Minibinder variants against a Lachnobacterium bovis ABC transporter ATPase

The target was the ATPase component of an ABC-type multidrug transport system from Lachnobacterium bovis.

Target sequence: MSGSHVLEINNLYYHKGYFSLKDLNLYLNENEVLGVYLAPGMGKTTLAMLIGDAIEPECGEILYFGNKMREDEIAIKKKVSLIYESPNFNLNLKIETLAKAIKRLDENFEYDSFLFDAKKEGLDFKVRLKNYSKSDIKVVSLLIALNRDTKILVLDDLKIGIENEKLRQIDSIIKETKKRKKLSIIFLTSDKESVENLSDRQIYL

Starting binder, the first template: MSEEKKELLEKAEEAIEEIAKEDPQFVEYFAQFLAFLSSGDYKEFFEFALQFAKSDSKSWKKLLDAIQELIDLA

Predicted complex (target, then binder):
């Protein structure tokens, strides 16, 4: 185990229907943005779910800050955030109401900072979330994650349905956040251009 | 609002809070559960919650049971 890896995947196996991960090995360094290309299909979300401990591998291990999930479960989970490809913010409520709900469930959520960031990024506080564009919903998810005590951020492909201007906005938000705190990101995508343009290091699976 | 409905809503809210403590990495999605509960769209809520449910979790059973009873009252 390396002391510098915030995430380590060793000899990981997972099988579901026709999909399989066979002997997957990778690592994520502190303060690194790692791009991981996966062929189109279910593999990106499945890997995100494995890292997020929503499903269990058949064998192999995932280490978080050098520990297995079961060794420090709650502490690890508080430092991990996941943004799935299709966040389900089809809600008939406004962004402030969502932020209050998050604060109720996560005492470490920086509610005031989130609202400040949301305003700075041009999100419309008068529009209900179900009427936000896909791109704006992804910005909301990103800002929520960045206002939690997140050390490892798992991004399950943010490019689909997003224009280049919005991608630049997302990159800017990440770069600004990394100036003020340690943040490590694993970016899972089926788009090779995104892997090359948005990451410090690339893996092609 | 009936006393039965108030009790079910409290049970659902408690379960959501328990689940969020157990799996804080998904808190963004569990916050949506609170919104569904307050809107009264319980059938849609049940279907959404099932995407995250863990079959051997007491907290998840508590939540899903409460939602089903709210559906039955409607």
């Amino acid at each position: 185990m390396s002391g510098s890896h915030v995430l380590e995947i060793n000899n990981l196996y997972y099988h579901k229907g026709y999909f399989s991960l066979k002997d997957l090995n990778l690592y994520l360094n502190e303060n690194e943005v790692l791009g991981v290309y996966l062929a189109p299909g279910m593999g990106k979300t499945t890997l995100a779910m494995l890292i997020g401990d929503a499903i269990e591998p058949e064998c192999g291990e995932i280490l978080y800050f050098g520990n297995k999930m079961r060794e420090d479960e709650i502490a690890i989970k508080k430092k991990v955030s996941l943004i799935y490809e299709s966040p389900n913010f089809n809600l008939n409520l406004k962004i402030e109401t969502l932020a209050k709900a998050i604060k109720r469930l996560d005492e470490n959520f920086e509610y005031d900072s989130f609202l400040f960031d949301a305003k700075k990024e041009g999100l419309d506080f008068k529009v209900r979330l179900k009427n936000y564009s896909k791109s704006d919903i992804k910005v909301v998810s990103l800002l929520i994650a960045l206002n939690r005590d997140t050390k490892i951020l798992v991004l399950d492909d943010l490019k689909i349905g997003i224009e280049n201007e919005k991608l630049r906005q997302i990159d800017s938000i990440i770069k600004e956040t990394k100036k003020r705190k340690k943040l490590s990101i694993i970016f899972l995508t089926s788009d090779k251009e995104s892997v090359e343009n948005l990451s410090d290091r690339q893996i092609y699976l | 609002m009936s006393e039965e409905k108030k009790e079910l809503l409290e049970k659902a809210e408690e379960a959501i809070e328990e689940i969020a403590k157990e799996d804080p990495q998904f808190v963004e999605y569990f916050a949506q559960f609170l919104a569904f509960l307050s809107s009264g769209d319980y059938k849609e809520f049940f279907e959404f919650a099932l995407q995250f449910a863990k079959s051997d979790s007491k907290s998840w059973k508590k939540l899903l049971d409460a939602i089903q009873e709210l559906i039955d009252l409607a």

Every structure and binding outcome here came from computation, not measurement.

Variant 1. The mutation was F to H at position 48, in binder helix 3, where the phenylalanine lay against target N88. Its predicted effect was to leave affinity about unchanged. H48 rested against target F89 instead, so one ring contact had apparently replaced another of similar value. The template was kept.

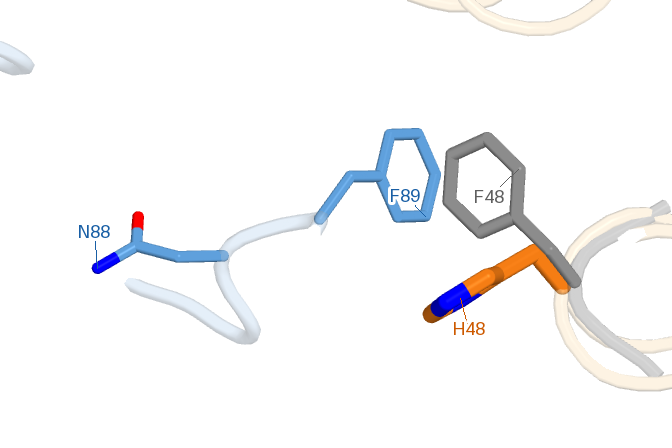
F to H at position 48 near target N88 and F89, with the old side chain gray, the new one orange and target residues blue. Each close-up shows one of several predicted models, with close polar atoms joined by dashes; the discussion ignores those that don't recur across predictions.

Variant 2. The mutation was Q to S at position 32, in helix 2. Q32 hydrogen-bonded to the backbone of target N88 and lay against F89 and L91. Frankly, the modelled binding looked like a large step backward. S32 touched target F89 and N90 and bonded to the N90 backbone, but missed L91. Binder E28 and Y29 picked up target N88, while binder Q25 and F26 lost L82. Serine was probably too short to fill the space that glutamine had occupied.

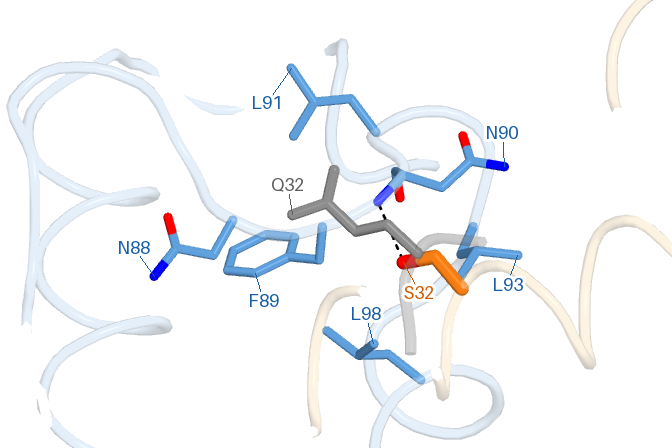
Q to S at position 32, with target N88, F89, N90 and L91.

Variant 3. The mutation was F to K at position 30, in helix 2, where the phenylalanine only grazed target L105. This amounted to a severe downgrade in predicted binding. The binder could no longer be placed reliably on the target. So slight a contact did not explain the loss; F30 may have supported the binder's own fold.

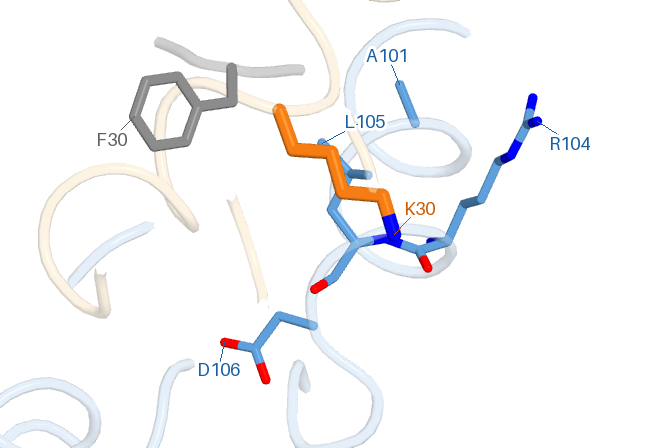
F to K at position 30, laid onto the template's pose, with target A101, R104, L105 and D106.

Variant 4. The mutation was S to Q at position 38, a helix 2 site with no consistent target contact. The computed change in binding was essentially none. Q38 did not engage the target either, so exchanging polar side chains here seemed to matter little. The template stayed.

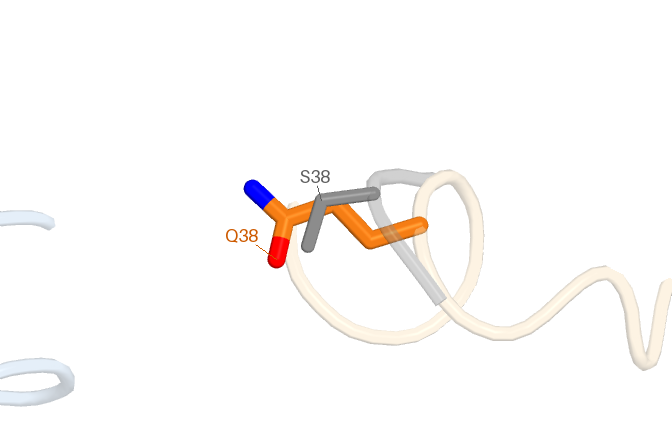
S to Q at position 38, with no target residue close enough to draw.

Variant 5. The mutations were V to A at position 27 and Y to W at position 29, both in helix 2. V27 sat against target L105, D106 and R148, while Y29 lay on target Y84 and hydrogen-bonded to its backbone. On this prediction, the pair made binding much weaker. A27 only brushed L105 and D106, and W29 touched Y84 and S86 without the hydrogen bond. Lost packing at 27 or extra bulk at 29 could have been responsible.

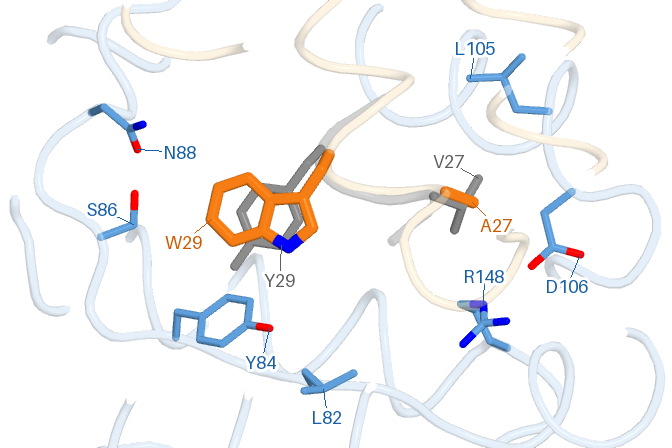
V to A at position 27 and Y to W at position 29, with target Y84, S86, L105, D106 and R148.

Variant 6. The mutations were A to G at position 31, in helix 2, and F to H at position 48. A31 nestled against target A101 and I102, and F48 against N88. As for binding, the pair was predicted to help. G31 lightly touched target L98, A101, I102 and L105, and H48 met F89. Binder E17 gained target L105 and binder F33 gained F89, while binder A35 lost L93.

Since histidine alone had been neutral, the glycine was the likelier cause. Although glycine usually destabilizes helices, removing the methyl group may have let helix 2 settle better against the target. This variant became the template.

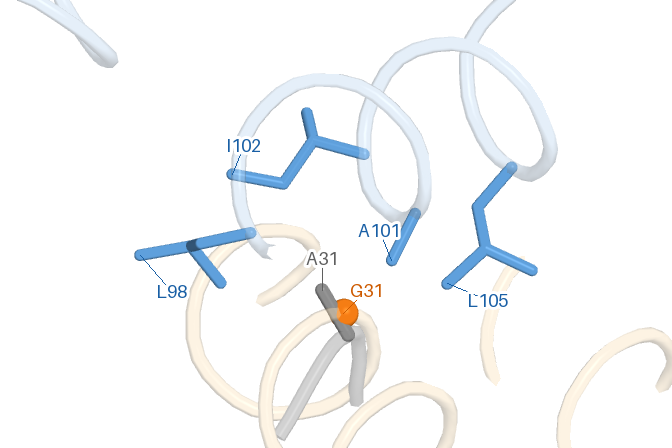
A to G at position 31, with target L98, A101, I102 and L105.

Variant 7. The mutation was Y to M at position 29. In this template, Y29 contacted target Y84 and P87 and bonded to the Y84 backbone. What this did to predicted affinity was very little. M29 just skimmed Y84, and binder V27 gained target I102. The tyrosine's ring and hydrogen bond therefore appeared dispensable. The template was retained.

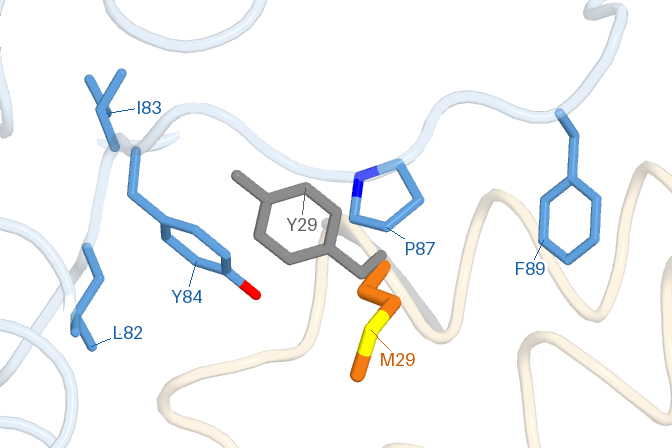
Y to M at position 29, with target L82, Y84, P87 and F89.

Variant 8. The mutation was Q to S at position 32, where Q32 now touched target F89 and L91 without the N88 hydrogen bond. The mutant looked like a major setback for predicted binding. S32 kept only F89, and the binder shifted. Binder Y29 gained target F89, but binder E22 and Q25 lost their backbone hydrogen bonds with K77, and Q25 left V80. Serine had missed L91 on both templates, suggesting that glutamine's reach mattered more than its hydrogen bond.

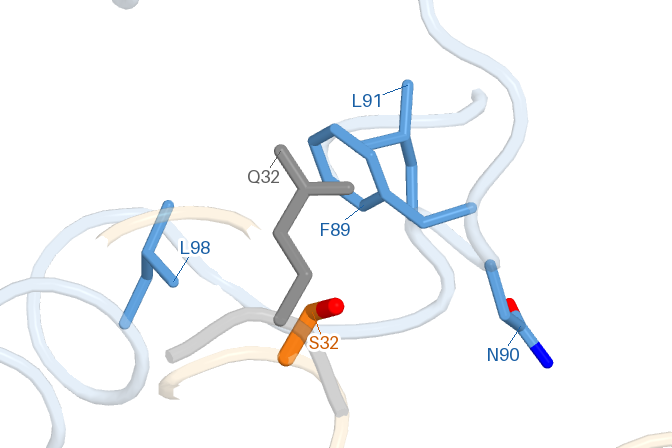
Q to S at position 32, with target F89, N90, L91 and L98.

Variant 9. The mutations were E to D at position 28, in helix 2, and K to E at position 58, in helix 4. E28 hydrogen-bonded to target S141 and lay against S141 and I144; K58 had no lasting target contact. Together they were a steep downgrade to modelled binding, and no reliable bound arrangement emerged. The shorter acid may have fallen short of S141, but the charge reversal at 58 could also have disturbed the binder.

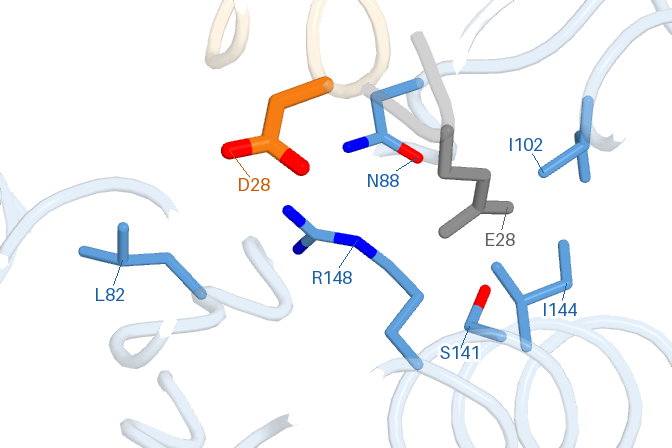
E to D at position 28, with target I102, S141, I144 and R148.

Variant 10. The mutations were F to N at position 26, in the loop before helix 2, and E to D at position 28. F26 covered target A54, L82 and Y84, and E28 reached S141 and I144. The computed change in binding was a decrease. N26 made no stable contact, and D28 kept I144 but lost S141. Nearby contacts rearranged, and the hydrogen bonds from binder E22 to target K77 and binder Y29 to target Y84 disappeared. Uncovering a hydrophobic patch and shortening the acid were both plausible costs, and could not be separated.

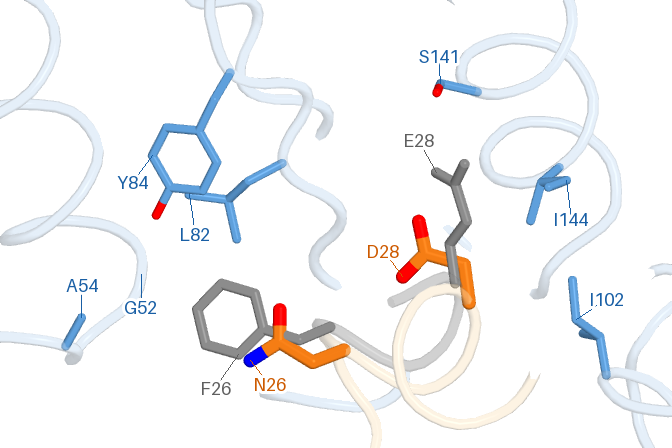
F to N at position 26 and E to D at position 28, with target A54, L82, Y84, S141 and I144.

Variant 11. The mutations were F to M at position 26 and Y to N at position 29. F26 rested on target A54, L82 and Y84, and Y29 on Y84 and P87, with a hydrogen bond to the Y84 backbone. By this prediction, binding became far weaker. Neither new residue held on to the target, and binder E17, E22 and Q25 lost contacts with target L105, K77 and V80, respectively. Removing both rings probably left the surface around Y84 uncovered, though neither mutation could be blamed alone.

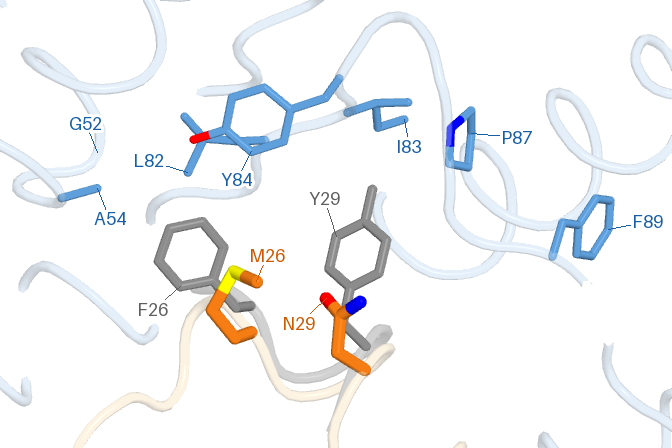
F to M at position 26 and Y to N at position 29, with target A54, L82, Y84 and P87.

Variant 12. The mutation was L to R at position 34, in helix 2, where the leucine fitted against target A101, R104 and L105. The arginine was predicted to hurt binding badly. No dependable complex was obtained. A long, positive side chain was probably a poor match for a largely hydrophobic patch that already carried the positive charge of R104.

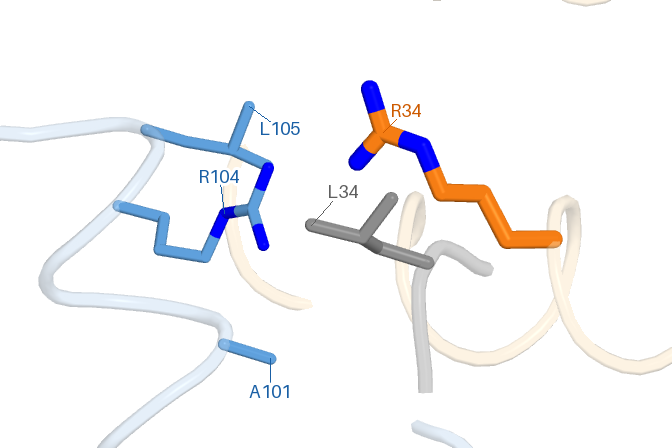
L to R at position 34, with target A101, R104 and L105.

Variant 13. The mutation was Y to I at position 29, where the tyrosine touched target Y84 and P87 and bonded to the Y84 backbone. The effect was to raise predicted affinity. I29 had no consistent target contact, so the contacts did not explain the gain. A compact hydrophobic side chain may have suited the binder's own packing better than tyrosine or flexible methionine. This variant became the template, carrying I29, G31 and H48.

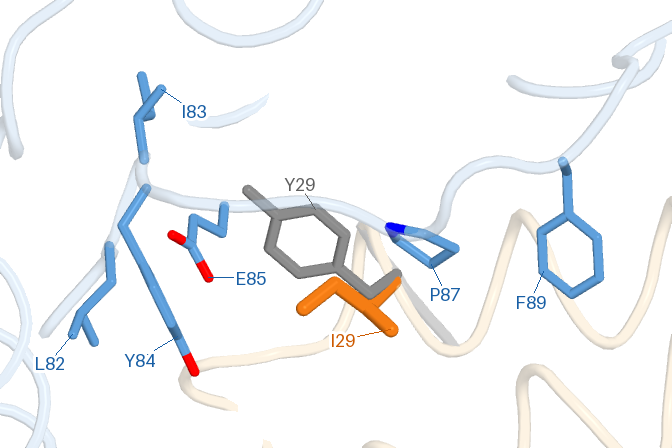
Y to I at position 29, with target L82, Y84, P87 and F89.

Variant 14. The mutations were F to S at position 30 and F to W at position 52, in helix 3. Binder F30 grazed target L105, and binder F52 grazed S86 and P87. The double mutant looked like a long step backward in computed binding. S30 still skimmed L105, and W52 lay against target Y84. Despite some new contacts elsewhere, binder I16 lost target L105, and binder E22 and Q25 lost their backbone bonds with K77. The result fitted a structural role for F30, as in variant 3, but the larger tryptophan might also have contributed.

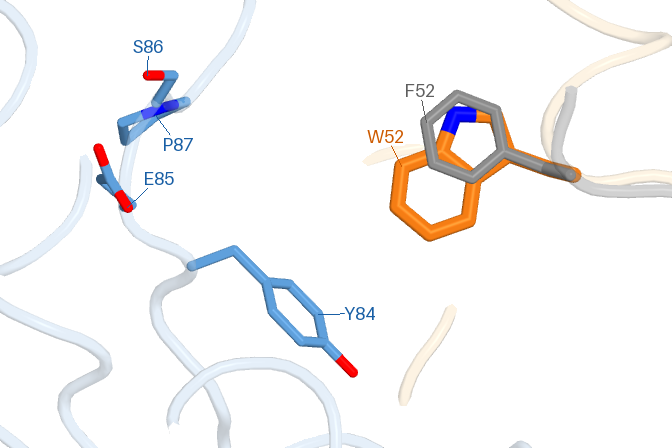
F to W at position 52, with target Y84, E85, S86 and P87.

Variant 15. The mutation was F to L at position 36, in helix 2, where the phenylalanine leaned on target F89. This counted as a downgrade to expected binding. L36 touched target L91 instead, and binder V27 gained I102. These contacts apparently did not make up for losing the pairing of aromatic rings.

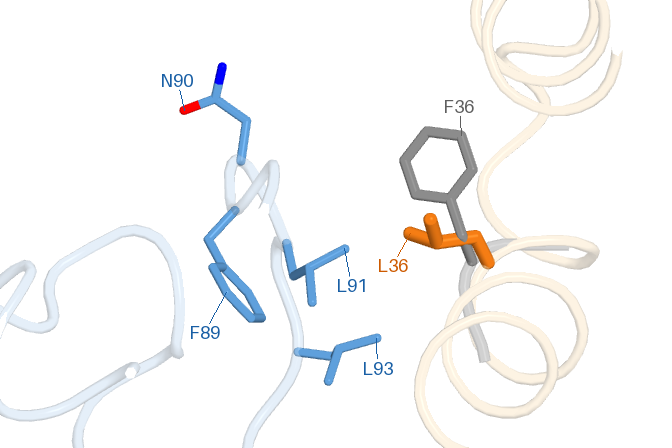
F to L at position 36, with target F89, N90, L91 and L93.

Variant 16. The mutation was Q to R at position 25, in the loop before helix 2. Q25 hydrogen-bonded to the backbone of target G52, shared a backbone hydrogen bond with K77, and lay along K77, V80 and L82. The predicted change in binding was a large decrease. R25 kept these contacts and added target D53, but brought a positive charge close to K77. Binder E22 lost its bond to K77, and binder F26 lost target A54. Repulsion and extra bulk probably unsettled the loop.

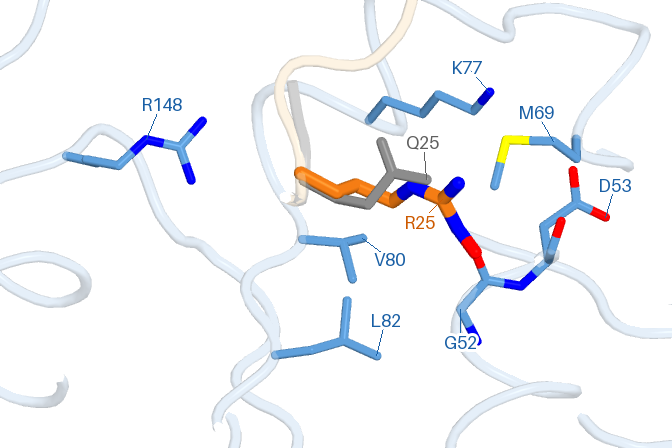
Q to R at position 25, with target G52, D53, K77, V80 and L82.

The best design overall was variant 13, with Y to I at position 29, A to G at position 31 and F to H at position 48. It was predicted to bind better than the starting design, through a confidently modelled interface.

Final sequence: MSEEKKELLEKAEEAIEEIAKEDPQFVEIFGQFLAFLSSGDYKEFFEHALQFAKSDSKSWKKLLDAIQELIDLA

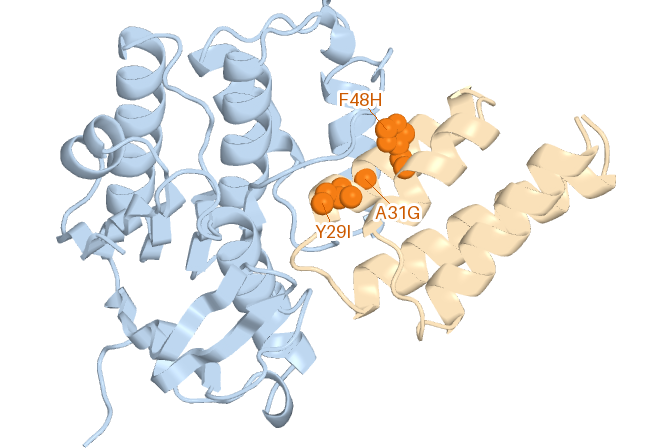
The final complex, with the target pale blue, the binder pale orange and the side chains that differ from the start as orange spheres.

The predictions favored a binder that carried its interface mainly on helix 2 and the preceding loop. In the loop, they favored neutral Q25 beside target G52 and K77. They also appeared to favor aromatic F26 over target A54, L82 and Y84, V27 against L105 and R148, and the full-length E28 reaching S141, although these three were changed only in pairs with other positions.

Further along helix 2, the preferences were glycine at 31 facing target A101 and I102, a long glutamine at 32 spanning F89 and L91, hydrophobic L34 against A101 and L105, and aromatic F36 on F89. Isoleucine at 29 and phenylalanine at 30 were favored despite little direct contact, while 38 and 48 tolerated the substitutions tried. Salt bridges from binder E13 and E17 to target R104, and from binder D23 to K77, were present in the final design but went untested.

The predictions argued against positive charge near target K77 or the patch around R104, against shortening the side chain at 32, and against replacing the hydrophobic residues at 30 and 34 with charged ones.